# Nanobody design against a UspA family protein

The target is a nucleotide-binding universal stress UspA family protein from Actinomycetes.

Target sequence: MDTGPVVVGVDGGPDSRRALIWAADYARTVDAPLIALTAFDVAPVFGPYAMSGAESPKKLEEQARQVLADTVRDTLGPDAVVQQLVMRGHPAESIVAASRDARLVVVGSRGRGGFAGMLLGSVSQHVVPHAHCPVVVLPRRDAD

Starting nanobody, numbered sequentially rather than by an antibody scheme: EVQLVESGGGLVQAGGSLRLSCVASGITLSNHENAWYRQPPGNERDWVATILRKITQYADSVKGRFTVSRDNAKNTLYLQMNSLEPEDTATYYCWDQESKIWGQGTLVTVSS

Here is the predicted structure of the unmutated complex.
Amino acid sequence: MDTGPVVVGVDGGPDSRRALIWAADYARTVDAPLIALTAFDVAPVFGPYAMSGAESPKKLEEQARQVLADTVRDTLGPDAVVQQLVMRGHPAESIVAASRDARLVVVGSRGRGGFAGMLLGSVSQHVVPHAHCPVVVLPRRDAD
Amino acid sequence: EVQLVESGGGLVQAGGSLRLSCVASGITLSNHENAWYRQPPGNERDWVATILRKITQYADSVKGRFTVSRDNAKNTLYLQMNSLEPEDTATYYCWDQESKIWGQGTLVTVSS
């Protein structure tokens, strides 16, 4: 019997940190593996490494891995059991690709690049209609 | 001692196929992020494919032609390479992200 992992998209922002917390609690509840996934690209939409677009692909990957590791540690603690995956390319497409083997995908409603007033950021807007499994979108909290 | 040992390289004509193997010892590959890289002669090492559990990702240049897989019982990572082109000529390396270990490499030469 094959039960897929819970996959959560992480960009280090507050909405994705809440998504990570929710996904971790859900994965524990249903006894499923948890994969925290981030992506990098030559023109990445994820936070701090977007400003280093002149960097080599190797350096961009290292930065993405550091952001992911820091986010998991800072959000769930150093002892959390979370598989960490860095994919190459557009974040939304990476999450859609991962959804083929996931039981559930969890994303925040916004990433770091969303406009105020939008209901969903560009990543969640793409993932919801194209995912191959159920999608949970954590709504934004205004105080964040 | 942790080692990754690639095999399966060789000389093949364009359009042909090869299957590369990477046998791990000293670590268990299940649930690790593993990858294949390749280094064409005189060039930098380029990413080819990644696998974590059943999630796979491929470089655009190989998508549709190469398939990465893992046999956990044999603790072995595979790269099935089909429709090979001369541009695929390179030394192929396997990588384990958690241990930060490279294999020694296996040479693939694709003749036209």

All structures and changes in binding described here are computed predictions, not laboratory measurements.

Trial 1. Glu33→Tyr/Arg53→Lys ranks far worse than the starting design, which remains the parent, the best design so far and the base for the next mutation. In the parent, Glu33 in CDR1 forms a salt bridge with target Arg65 and rests against target Leu85, while Arg53 in CDR2 lies against target Pro33. The variant cannot be placed reliably on the target, and this trial alone cannot assign blame to either mutation.

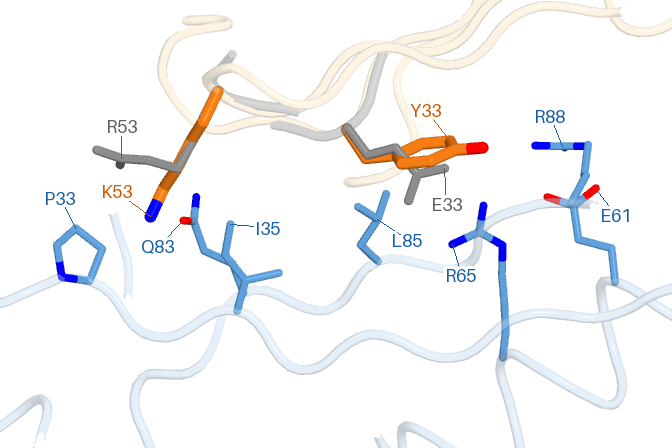
Glu33→Tyr/Arg53→Lys laid onto the parent's pose, with old side chains gray, new ones orange and target residues, including Pro33, Arg65 and Leu85, blue. The close-ups each come from a single predicted structure, whose polar contacts are dashed; the discussion ignores those that don't recur across predictions.

Trial 2. Leu52→Tyr/Ile55→Pro is predicted to weaken binding greatly and is dropped. These CDR2 residues cover a hydrophobic patch on the target: Leu52 meets its Ile35 and Leu85, and Ile55 its Leu85, Met87 and Ala98. No dependable pose emerges for the variant. Tyrosine may be too bulky, or proline may distort the loop.

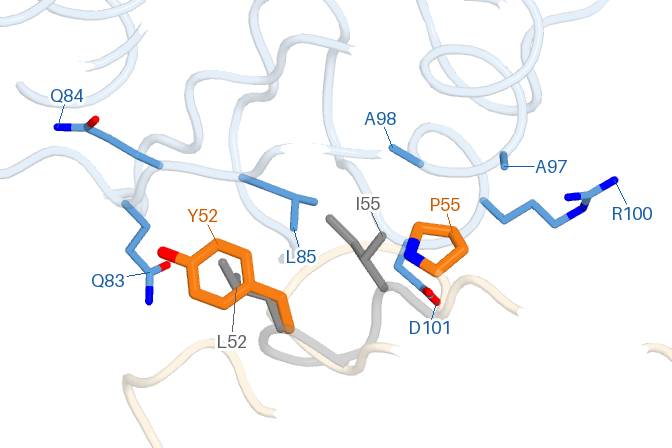
Leu52→Tyr/Ile55→Pro overlaid on the parent's pose, near target Gln83, Leu85 and Ala98.

Trial 3. Gln57→Asn improves predicted binding and becomes the parent. The shorter CDR2 amide keeps the contact with target Met87 and the hydrogen bond to the backbone of target Arg88, though it no longer packs against that arginine. Elsewhere, binder Arg53 gains a salt bridge with target Asp101, so the benefit may come from how the whole loop settles.

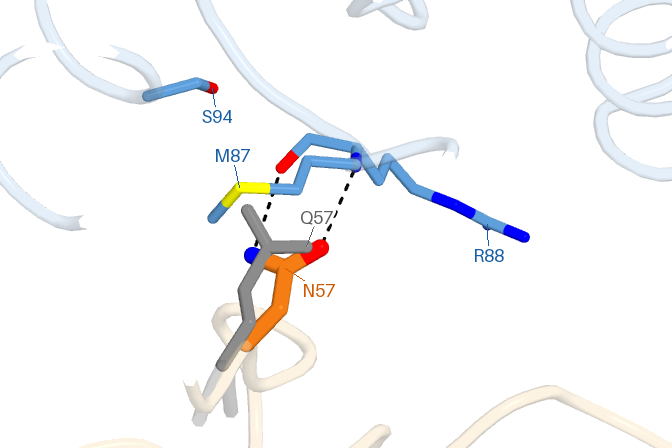
Gln57→Asn beside target Met87, Arg88 and Ser94.

Trial 4. With Glu33→Tyr alone, computed binding goes down sharply, so glutamate stays. The variant has no trustworthy pose. A large neutral ring cannot reproduce the salt bridge to target Arg65 and may fit poorly beside target Leu85. This mutation could by itself account for the result of trial 1.

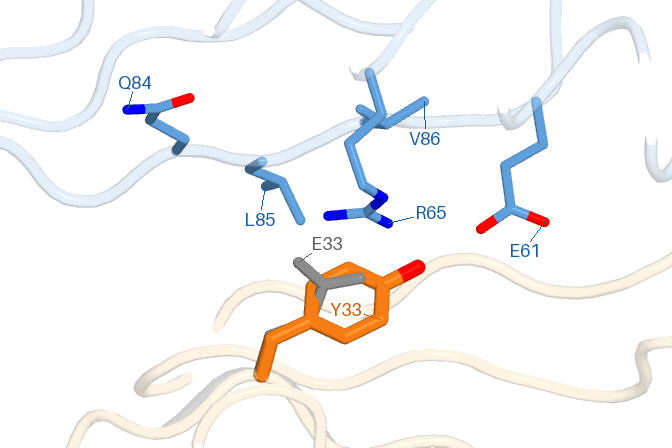
Glu33→Tyr laid onto the parent's pose, with target Glu61, Arg65 and Leu85.

Trial 5. Arg53→Lys alone ranks worse and is not kept. Arginine touches target Pro5 and forms a salt bridge with target Asp101. Lysine instead lies against target Pro33 and Ile35 and hydrogen-bonds to target Gln83. Conserving the charge does not conserve the partners, and for this flexible side chain the new contacts apparently do not repay the lost ones.

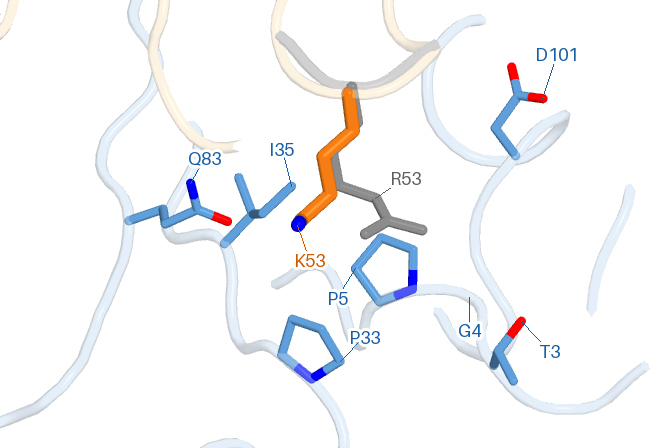
Arg53→Lys among target Pro5, Pro33, Ile35, Gln83 and Asp101.

Trial 6. Leu52→Trp is predicted to destabilize the complex severely, and the parent stands. Leucine sits against the target's strand residues Ile35, Gln83 and Leu85. The much larger indole probably cannot fit there, although the variant's placement is too uncertain to show this.

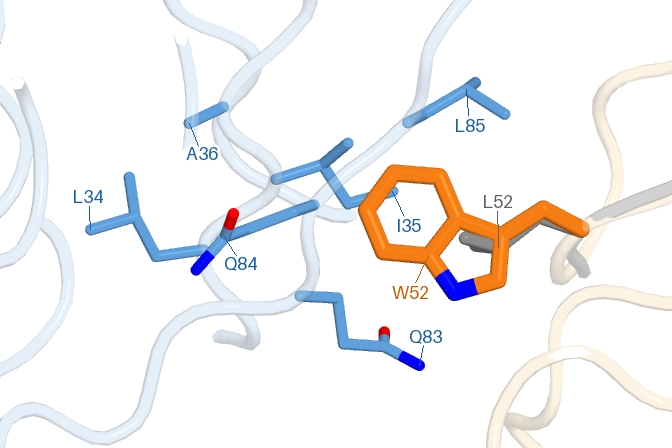
Leu52→Trp overlaid on the parent's pose, facing target Ile35, Gln83 and Leu85.

Trial 7. Lys54→Phe reduces predicted binding and is discarded. Either side chain at this CDR2 position contacts target Asp101, but the variant loses the salt bridge between that aspartate and binder Arg53. A nonpolar ring is probably a poorer neighbor for a carboxylate than lysine, and it may also disturb the adjacent arginine.

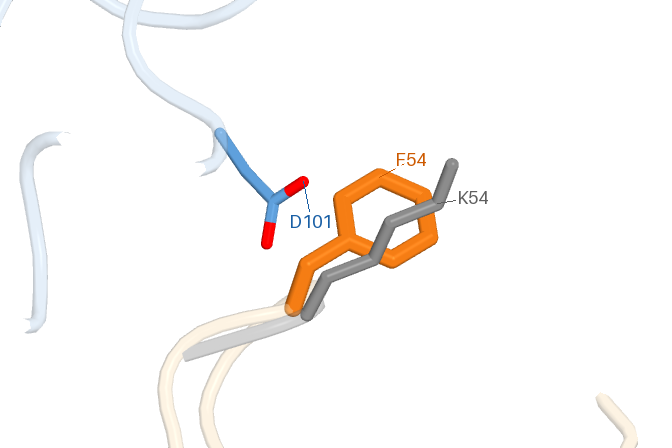
Lys54→Phe next to target Asp101.

Trial 8. Gln97→Tyr leaves predicted binding about the same and is not adopted. In CDR3, glutamine rests on the target's helical Arg65. Tyrosine keeps that contact and adds hydrogen bonds to target Glu61 and Arg65. Binder Glu33 gains a hydrogen bond to the backbone of target Val86, while binder Asn31 loses its backbone hydrogen bond to target Gln83. The gains and losses may cancel.

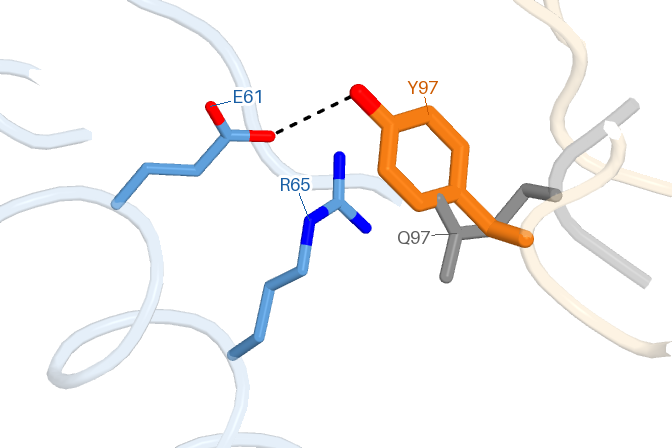
Gln97→Tyr with target Glu61 and Arg65.

Trial 9. Leu52→Phe/Ile55→Val ranks far worse, and neither mutation is carried forward. The parent's side chains both meet target Leu85, whereas the variant cannot be positioned with confidence. Both replacements are hydrophobic, which suggests that shape matters on this patch, but their separate effects are unknown.

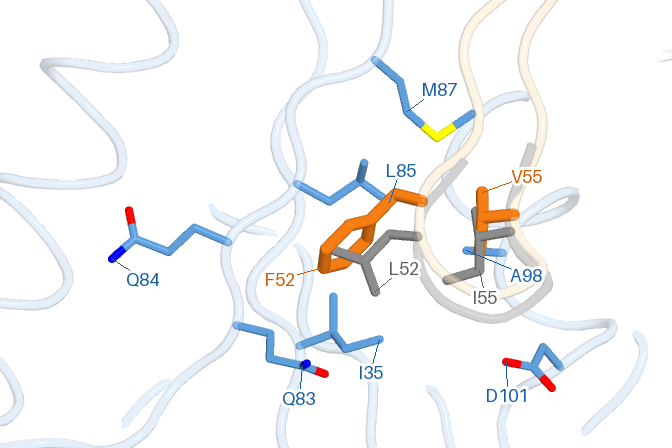
Leu52→Phe/Ile55→Val near target Ile35, Leu85, Met87 and Ala98.

Trial 10. After Asn31→Leu, computed binding is essentially unchanged, and the parent is retained. This CDR1 position hydrogen-bonds to target Gln83 through its own backbone, and the bond survives the swap, which probably explains the tolerance. Binder Asn57 also comes to lie against target Arg88, with no evident benefit.

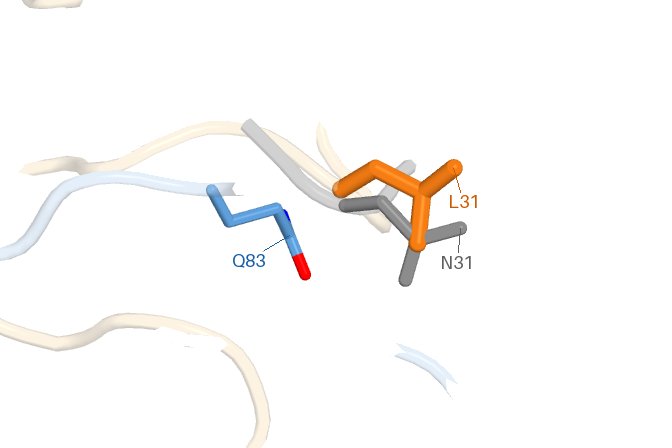
Asn31→Leu beside target Gln83.

Trial 11. Thr56→Ser is predicted to weaken binding, so threonine stays. Both residues only graze target Met87, and the contacts do not explain the loss. Threonine's branched side chain may help hold CDR2 in shape.

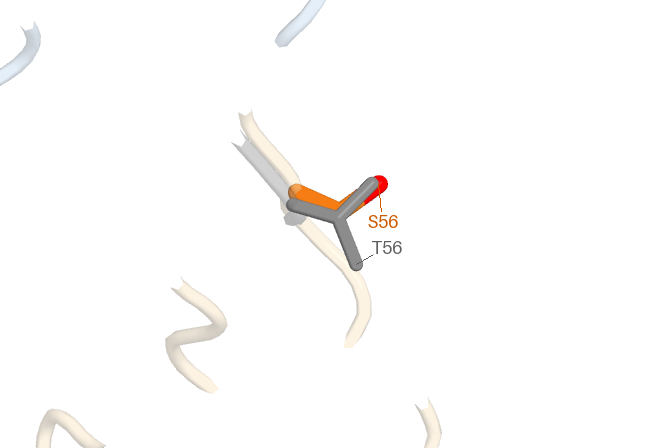
Thr56→Ser, with no target residue near enough to be drawn.

Trial 12. Leu52→Thr greatly reduces predicted binding and is set aside. No reliable arrangement of the complex is found. Threonine is shorter and more polar than leucine, so it probably covers target Ile35 and Leu85 poorly. Excess bulk therefore cannot be the only way to lose at this position.

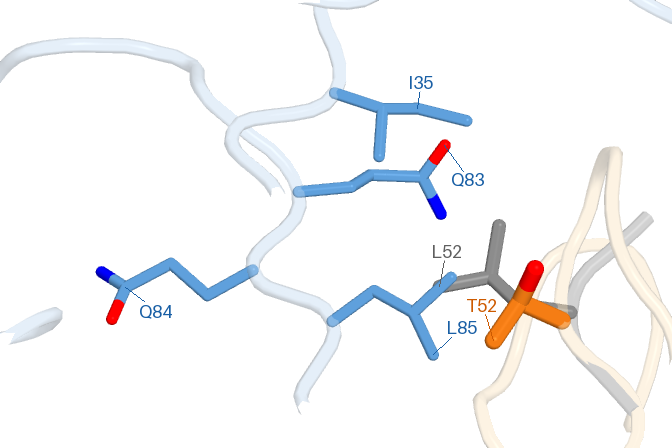
Leu52→Thr laid onto the parent's pose, with target Ile35, Gln83 and Leu85.

Trial 13. Leu52→His ranks far below the parent, which again stays. The variant's pose is uncertain, but a flat, polar imidazole seems a poor match for target Ile35 and Leu85. Together with tryptophan and threonine, it suggests that the site needs both leucine's size and its aliphatic character.

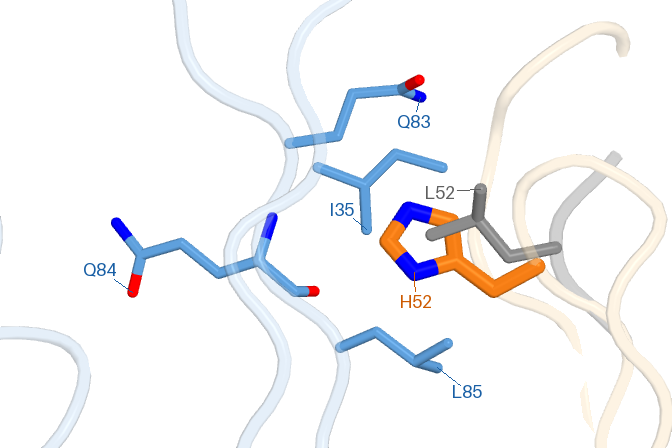
Leu52→His overlaid on the parent's pose, near target Ile35, Gln83 and Leu85.

Trial 14. Arg53→Phe is predicted to strengthen binding and becomes the parent. The position gives up target Pro5 and the salt bridge to target Asp101, and the ring settles against target Pro33, Ile35 and Gln83. Lysine reaches the same residues in trial 5 yet ranks worse, so a broad nonpolar face is the likely advantage. The gain comes although binder Asn31 loses its backbone hydrogen bond to target Gln83, binder Ile55 leaves target Met87, and binder Glu33 now lies near the like-charged target Glu61.

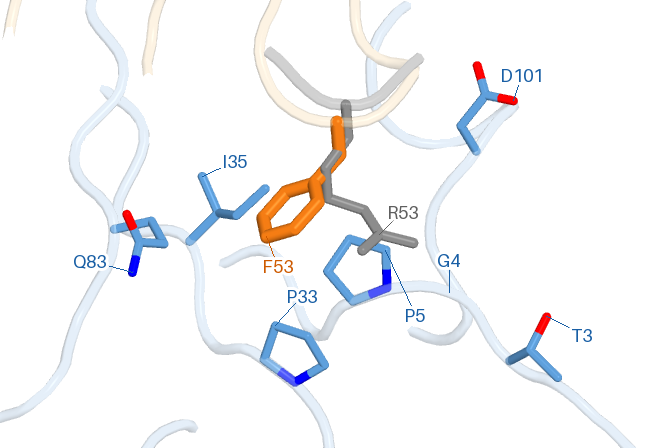
Arg53→Phe among target Pro5, Pro33, Ile35, Gln83 and Asp101.

Trial 15. Gln97→Tyr, now on the Phe53 parent, ranks worse and is not kept. Tyrosine again preserves the packing against target Arg65 and hydrogen-bonds to it and to target Glu61. The close approach between binder Glu33 and target Glu61 also disappears. These changes look favorable and do not explain the decline. Comparison with trial 8 shows that a mutation's effect can depend on its parent.

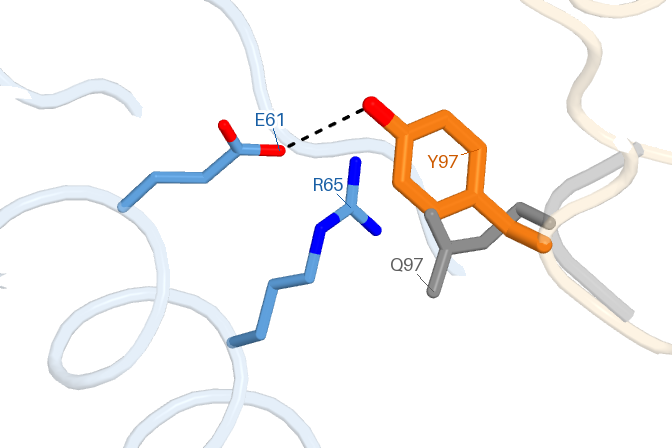
Gln97→Tyr facing target Glu61 and Arg65.

Trial 16. With Gln97→Tyr/Glu98→Asn, computed binding goes up, and both mutations are kept. Tyr97 lies against target Arg65, as glutamine does, and hydrogen-bonds to target Glu61, whose close approach to binder Glu33 is again relieved. Binder residue 98 only brushes target Gln83 before and after. Glu98→Asn is the sole difference from trial 15, so it helps alongside Tyr97, but it is untested alone. Its contacts offer no explanation, though removing a negative charge may contribute.

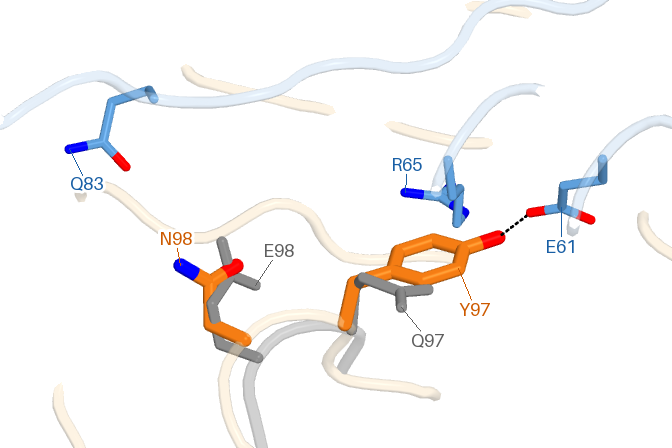
Gln97→Tyr/Glu98→Asn with target Glu61, Arg65 and Gln83.

The best design overall comes from trial 16 and carries Arg53→Phe/Gln57→Asn/Gln97→Tyr/Glu98→Asn. It ranks far better than the start, and its interface is predicted with confidence.

Final sequence: EVQLVESGGGLVQAGGSLRLSCVASGITLSNHENAWYRQPPGNERDWVATILFKITNYADSVKGRFTVSRDNAKNTLYLQMNSLEPEDTATYYCWDYNSKIWGQGTLVTVSS

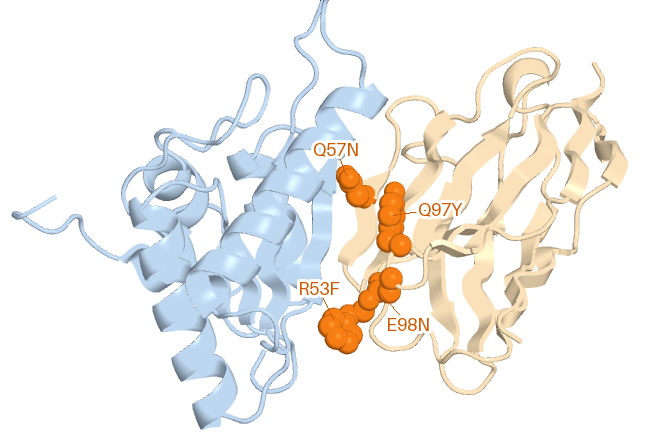
The whole final complex, with the target pale blue, the binder pale orange and side chains that differ from the start as orange spheres.

The predictions favor a binder whose CDR2 covers the target's hydrophobic surface around Ile35 and Leu85 with closely fitting nonpolar side chains. Leu52 meets both residues, Phe53 extends the cover to target Pro33, and Ile55 spans target Leu85 and Ala98, although Ile55 is never varied alone. Framework Trp47, also untested, rests on target Arg88.

Around that patch, they favor polar partners: an acidic Glu33 for target Arg65, Lys54 beside target Asp101, and the short amide of Asn57 at the backbone of target Arg88. In CDR3, Tyr97 reaches target Glu61 and Arg65, but improves the ranking only together with Asn98. Binder position 31 tolerates leucine.

The predictions argue against larger, smaller or polar replacements for binder Leu52, tyrosine at 33, lysine at 53, phenylalanine at 54 and serine at 56. They also caution against judging a mutation by its added hydrogen bonds, which do not by themselves ensure better predicted binding.